Researcher: The site on bacterial riboflavin synthase is mostly a face of β-strands, where nonpolar side chains lie among charged and polar ones. How does a nanobody cover the greasy parts while satisfying the polar groups around them?

The target sequence is: MDKIFTGVVQGTALILKIEENNDHLIHIVQFPEELLTGLAIGDSVSYNGCCLTVAAIDNSHVGFYLFTDTLLKTALGRLAAGDKVNIERVAA

The starting nanobody is: EVQLVESGGGLVQAGGSLRLSCAASGSISRAFIVGWYRQAPGKQRVVVASIFKQGDISYSNSVKGRFTISRDNAKNTVYLQMNSLKPEDTAVYYCWLYDRNGNDYWGQGTQVTVSS

Here is the predicted structure of the unmutated complex.
Amino acid sequence: MDKIFTGVVQGTALILKIEENNDHLIHIVQFPEELLTGLAIGDSVSYNGCCLTVAAIDNSHVGFYLFTDTLLKTALGRLAAGDKVNIERVAA
Amino acid sequence: EVQLVESGGGLVQAGGSLRLSCAASGSISRAFIVGWYRQAPGKQRVVVASIFKQGDISYSNSVKGRFTISRDNAKNTVYLQMNSLKPEDTAVYYCWLYDRNGNDYWGQGTQVTVSS
Repeated sequence: MDKIFTGVVQGTALILKIEENNDHLIHIVQFPEELLTGLAIGDSVSYNGCCLTVAAIDNSHVGFYLFTDTLLKTALGRLAAGDKVNIERVAA
Repeated sequence: EVQLVESGGGLVQAGGSLRLSCAASGSISRAFIVGWYRQAPGKQRVVVASIFKQGDISYSNSVKGRFTISRDNAKNTVYLQMNSLKPEDTAVYYCWLYDRNGNDYWGQGTQVTVSS
């Protein structure tokens, strides 16, 4: 056990939309309220265990870019709209 | 409700430039993300450039350094400046907007043809 997160907020979020190009994916994800409180652009979140950076927030929608090296190292490329993902983040 | 109209496509020689415009009928300041897709003959439609509401921009590697996405919220217009065009850039280019309510909007597309 290499790391213990203190003050972690966690839950599930719903993928609303995935758009792709040759090099990366765009995920638009609906977060529940408890995951949104204190969340800011540029924050890192664990997204099914992978560290992603928040690119946008509006209402309950959160945007992410998933770049090629992340897609090559993880199973995130198999996700689809309508799938749920596990989110973990540090509480403010 | 947003309607999108693309313009600026055409025929251009390799190495040339084009500027695409996408006029929106509603406020693009309410858009969560706006972007440009392209679809080459027999290929899937793919995102080539996008800009999130808060200004974070992404390009596909094939266009990075050659294309520039921008927006003018006061004019409700999204632009794609395409420089150093190559024959593989030939495609129909579509403007795309995803709003804060979860709705997609697409333009009709504008043809870009790059001749060698």

Modeller: The structures here are models, so every effect on binding is a prediction rather than a measurement. Numbering is sequential along each chain, with no antibody scheme.

At the start, the binder's F32 in CDR1 lies against target I28, A56, I57, D58 and H61 through G63. In CDR2, F52 covers target A55, A56, G63 and Y65, while K53 forms a salt bridge with target D58. CDR3 reaches target K17, E19, I28 and D58, and the framework meets target E19, E20, N21 and D23. Each mutant is compared with the baseline, the best design so far.

Researcher: What does S58G do in the binder's CDR2?

Modeller: It is computed to be favorable and becomes the baseline. Serine hydrogen-bonds to target H24 and rests against target Y65. Glycine gives up those contacts but bonds to Y65 through its backbone. Losing the side chain may let the main chain settle against the tyrosine.

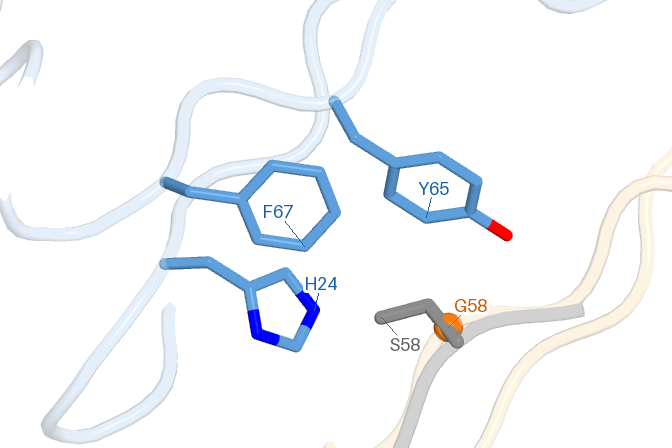
S58G beside target H24, Y65 and F67, with the old side chain gray, the new residue orange and the target's residues blue. These views use one predicted model apiece and draw its polar contacts as dashes; the discussion ignores those that don't recur across predictions.

Researcher: And F32Y, which adds a hydroxyl in CDR1?

Modeller: That mutant underperforms in silico by a wide margin. Phenylalanine fits among target I28, A56, I57, V62 and their neighbors, whereas with tyrosine the complex has no reliable predicted arrangement. The likely reading is that this snug site has neither room nor a partner for the hydroxyl.

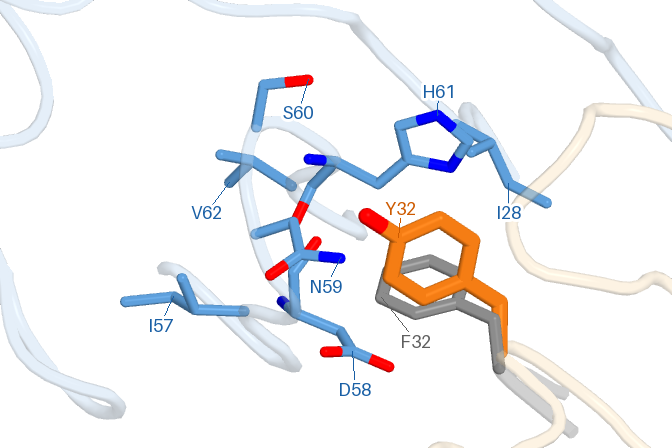
F32Y overlaid on the baseline's pose, with target I28 and I57 through V62.

Researcher: What about Y59S in CDR2?

Modeller: It is computed to be about neutral, so the baseline keeps Y59. Tyrosine only grazes target D23 and H24, and serine grazes those and N21. A like-charge approach between binder D104 and target E19 also disappears, with no evident gain. The ring seems to contribute little to the interface.

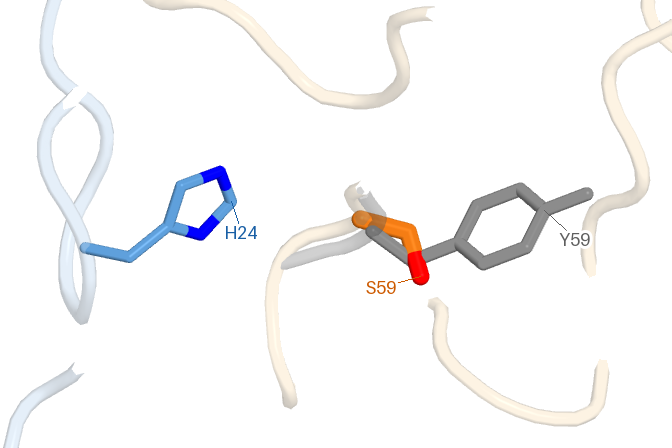
Y59S near target H24.

Researcher: Suppose the binder's new glycine becomes aspartate, G58D.

Modeller: The change is computed to be unfavorable. Aspartate hydrogen-bonds to target N21 and H24 and touches Y65, but glycine's backbone bond to Y65 goes. Binder S50 loses its bond to Y65 too, and binder D56 trades its backbone bond there for a side-chain one and leaves target A55. Together with serine, this suggests that a side chain here disturbs CDR2's fit around the tyrosine.

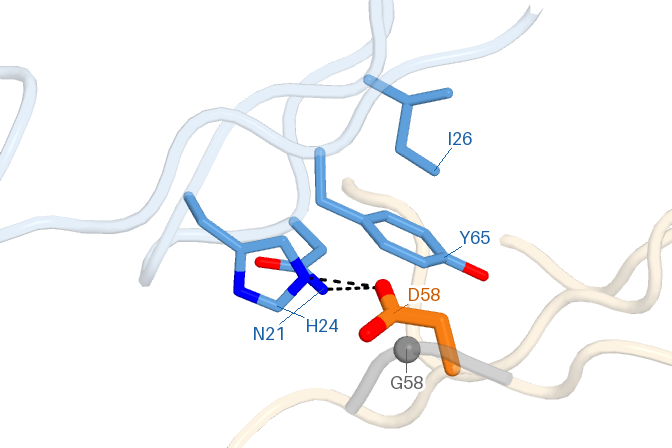
G58D among target N21, H24, I26 and Y65.

Researcher: How does R100T/G102N fare in CDR3?

Modeller: It outperforms the baseline in silico, and both changes are carried forward. Arginine has a salt bridge to target D58 and a hydrogen bond to N59. Threonine gives these up, but lies against target D58 and H61 and bonds to H61 through its backbone. Asparagine adds another bond to H61, which glycine only brushes. Engaging the histidine may be worth more than the salt bridge, though neither change can be credited alone.

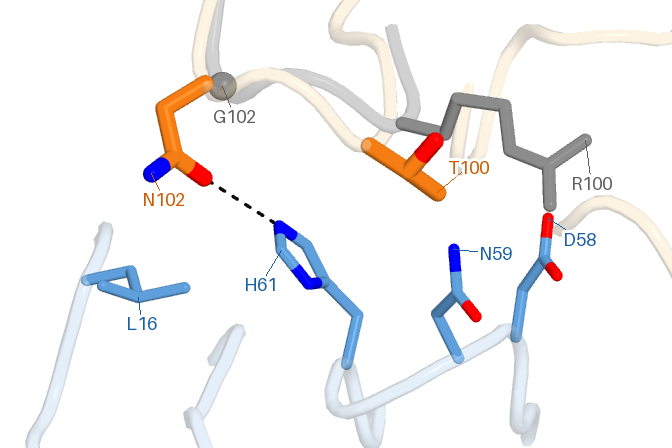
R100T/G102N with target L16, D58, N59 and H61.

Researcher: In the same loop, what happens with D99S/N102F?

Modeller: The pair underperforms in silico. Phenylalanine lies against target L16 and H61 in place of asparagine's hydrogen bond to H61. Aspartate has only a glancing contact with H61, and serine has no lasting contact at all. The lost bond could matter, but so could the change at binder position 99.

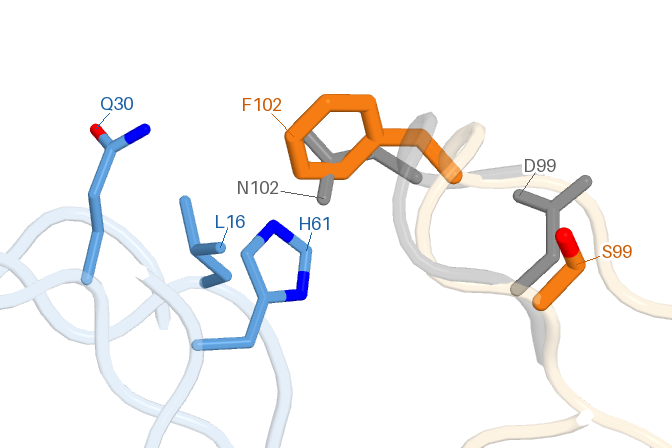
D99S/N102F with target L16, Q30 and H61.

Researcher: And D99G on its own?

Modeller: This is also computed to be unfavorable. Both residues merely skim target H61, so the contacts don't explain it. Aspartate may help shape CDR3, which would also fit the serine mutant.

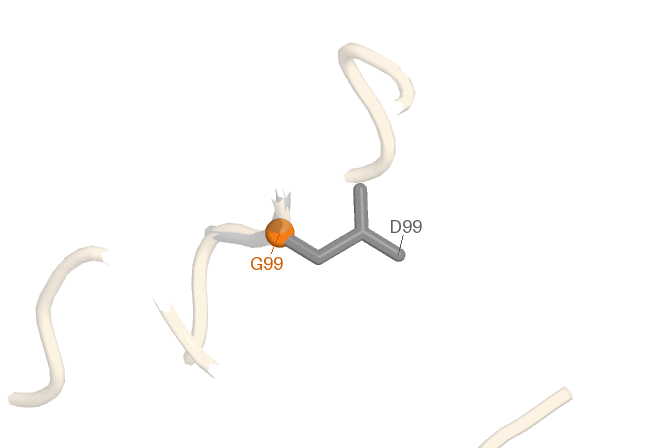
D99G, with no target residue near enough to be drawn.

Researcher: What does F52I do in CDR2?

Modeller: It is computed to be strongly unfavorable. In the baseline, the ring spans target I26, A55, A56, G63 and Y65, but with isoleucine the prediction settles on no trustworthy binding mode. Alanine and glycine leave a shallow floor that a flat ring can cover, and a shorter, branched side chain probably cannot.

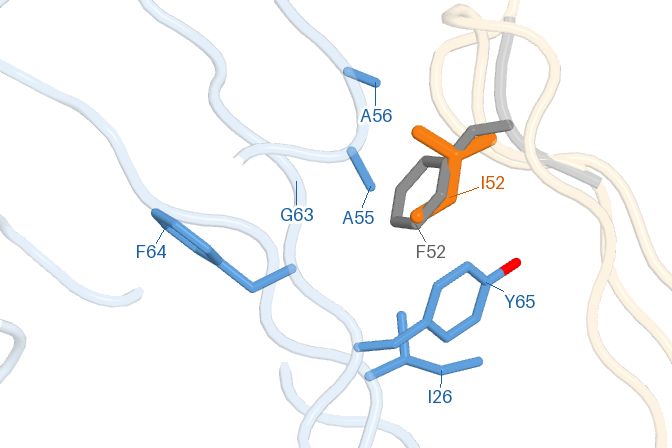
F52I superposed on the baseline's pose, with target I26, A55, A56, G63, F64 and Y65.

Researcher: What about S50K, also in CDR2?

Modeller: That mutant heavily underperforms in silico. Serine hydrogen-bonds to target Y65, while lysine leaves the placement of the nanobody uncertain. A long, charged side chain is plausibly hard to accommodate so close to target I26 and Y65.

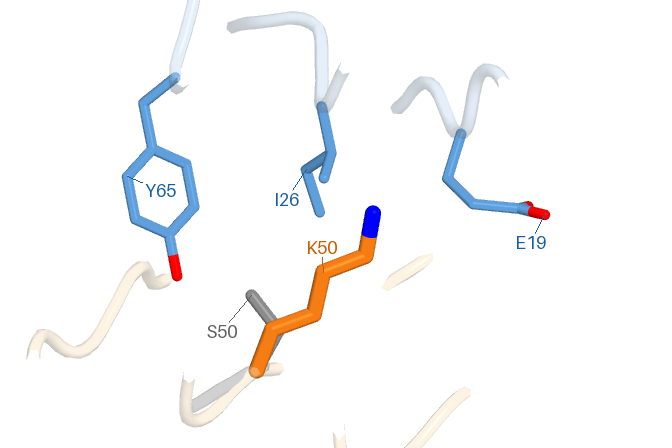
S50K placed on the baseline's pose, with target E19, I26 and Y65.

Researcher: And a nonpolar residue there, as part of S50F/Y59V?

Modeller: The combination is computed to be unfavorable. Phenylalanine lies against target I26 and Y65, but serine's bond to Y65 is lost, as are the backbone bonds to it from binder D56 and G58. Valine, like tyrosine, hardly meets target H24. Bulk at binder position 50 is the likelier cause, consistent with lysine, though this pair doesn't isolate it.

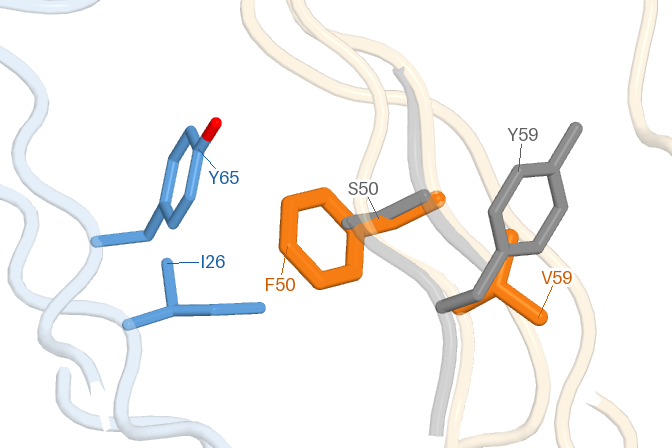
S50F/Y59V beside target I26 and Y65.

Researcher: How about two conservative changes in CDR2, K53R/I57V?

Modeller: Together they underperform in silico, and by a lot. Arginine keeps lysine's contact and salt bridge with target D58, and valine skims target Y65 just as isoleucine does. The contacts offer no explanation, and either change could be responsible.

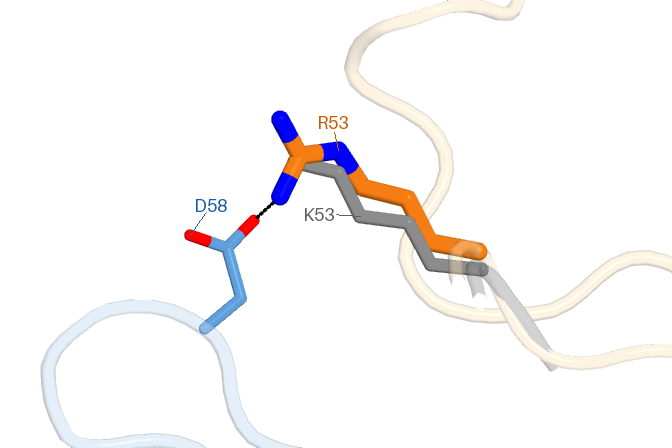
K53R next to target D58.

Researcher: What does K53Y/I57M do at those same positions?

Modeller: It is computed to be unfavorable. Tyrosine loses the salt bridge and scarcely reaches target D58, while methionine stays marginal to target Y65. Binder Q54 also loses its contacts with target I41 and A56 and its bond to the backbone of target I57. Those losses may contribute, but the arginine mutant shows that keeping the salt bridge is not enough.

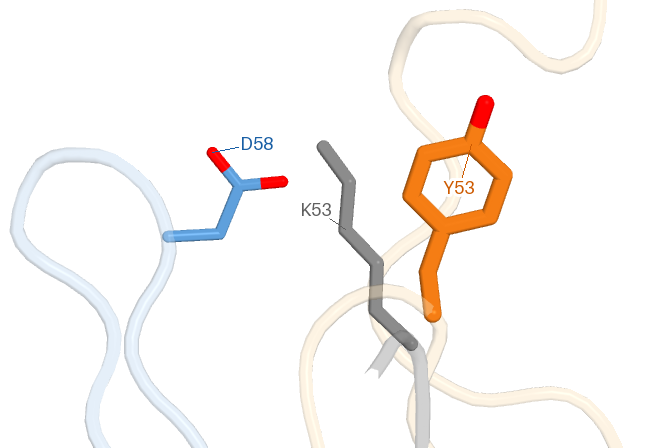
K53Y next to target D58.

Researcher: Back in CDR3, what about T100K/N102Y?

Modeller: The effect is computed to be sharply unfavorable. Lysine only grazes target D58, forming no salt bridge and giving up threonine's hold on H61. Tyrosine touches H61 without asparagine's hydrogen bond. Farther off, binder F32 loses contact with target I57, V47 with target N21, and N61 loses a bond to target D23. Removing both bonds to the histidine may shift the whole nanobody.

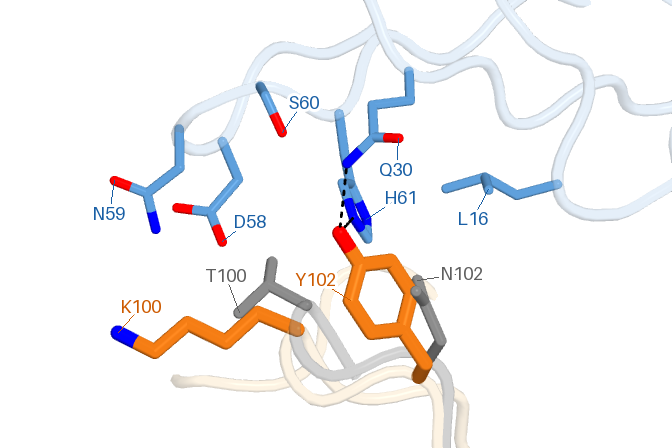
T100K/N102Y with target L16, Q30 and D58 through H61.

Researcher: And F52W/D99E, across CDR2 and CDR3?

Modeller: This mutant underperforms in silico. Tryptophan keeps phenylalanine's contacts, adds target I28 and hydrogen-bonds to Y65, while glutamate has no persistent target contact. Binder Y98 gains a contact with target H61, but N102 loses its bond there, and binder D56 loses its contact with target A55 and its backbone bond to Y65. The larger ring may displace its neighbors, although replacing D99 is already unfavorable in the glycine mutant.

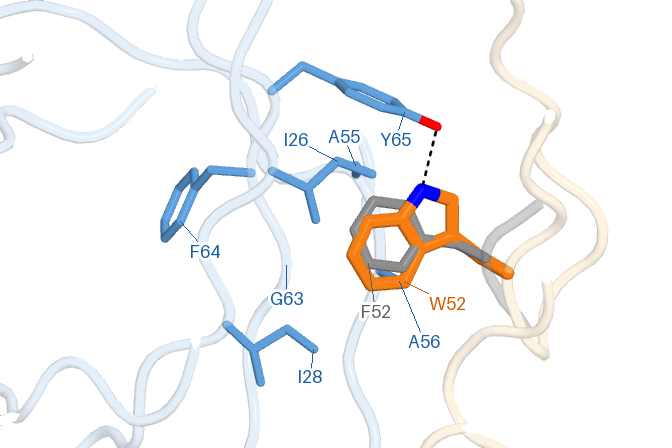
F52W among target I26, I28, A55, A56, G63, F64 and Y65.

Researcher: What does Y98W do in CDR3?

Modeller: It is computed to be very unfavorable. Tyrosine lies against target K17 and I28, and tryptophan extends that to L16 and H61. Meanwhile binder N102 loses its bond to target H61, and binder N61 loses one to target D23. The extra bulk apparently intrudes at the histidine, costing more than the added surface returns.

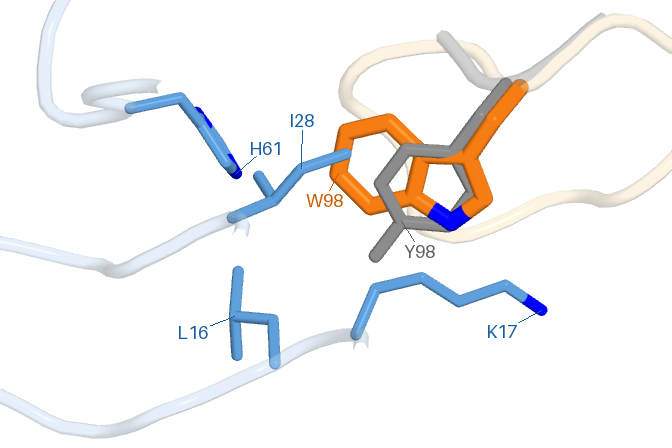
Y98W with target L16, K17, I28 and H61.

Researcher: What about D56V in CDR2?

Modeller: It outperforms the baseline in silico by a large margin and is kept. Valine makes the same contacts as aspartate, resting on target A55 and Y65 with a backbone bond to Y65. Binder S50 gains a backbone bond to Y65, while binder N61 loses a bond to target D23. The benefit probably comes from chemistry: a carboxylate pays to shed water against a methyl group and an aromatic ring, whereas valine suits that surface.

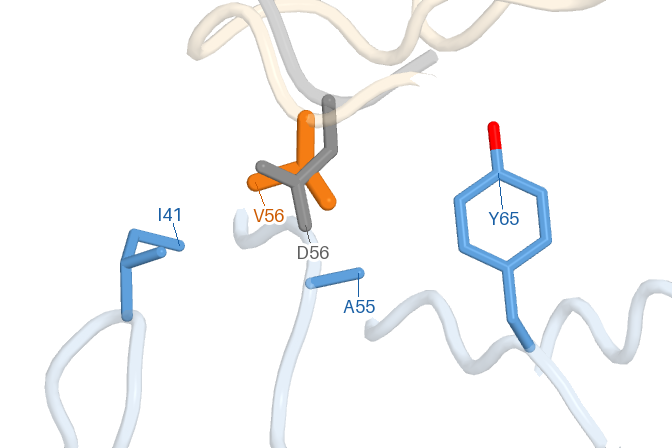
D56V beside target I41, A55 and Y65.

Researcher: Which design comes out best overall?

Modeller: The one carrying D56V/S58G/R100T/G102N, which far outperforms the start in silico and has a confidently predicted interface.

Its sequence is: EVQLVESGGGLVQAGGSLRLSCAASGSISRAFIVGWYRQAPGKQRVVVASIFKQGVIGYSNSVKGRFTISRDNAKNTVYLQMNSLKPEDTAVYYCWLYDTNNNDYWGQGTQVTVSS

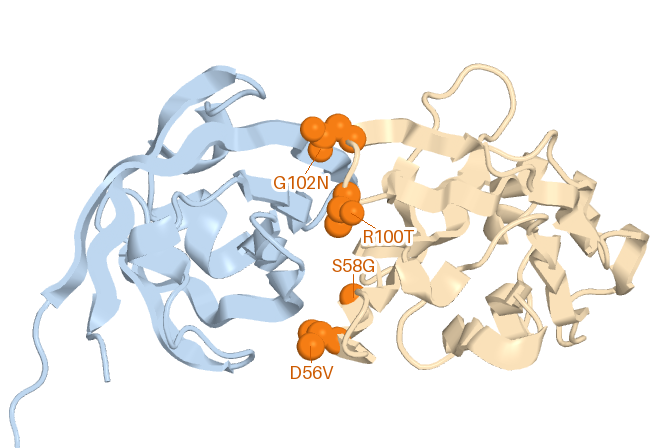
The whole final complex, with the target pale blue, the binder pale orange and the side chains that differ from the start as orange spheres.

Researcher: So what does this target want from a binder?

Modeller: The predictions favor phenylalanine at binder positions 32 and 52, covering the strand face around target I26, I28, A56 and G63. Around target Y65, they favor a small polar residue at binder position 50, nonpolar valine at 56 and glycine at 58, with all three backbones bonding to the tyrosine. At target H61, they favor the compact, neutral pair of binder T100 and N102, with Y98 and D99 retained alongside. Binder K53, paired with target D58, and binder I57 are best left alone, while position 59 tolerates serine.

They disfavor a hydroxyl on binder F32, isoleucine at 52, bulk at 50 or 98, and acidic side chains at 56 or 58. Larger rings that add contacts tend to fare worse when the hydrogen bonds to target Y65 or H61 are lost along the way.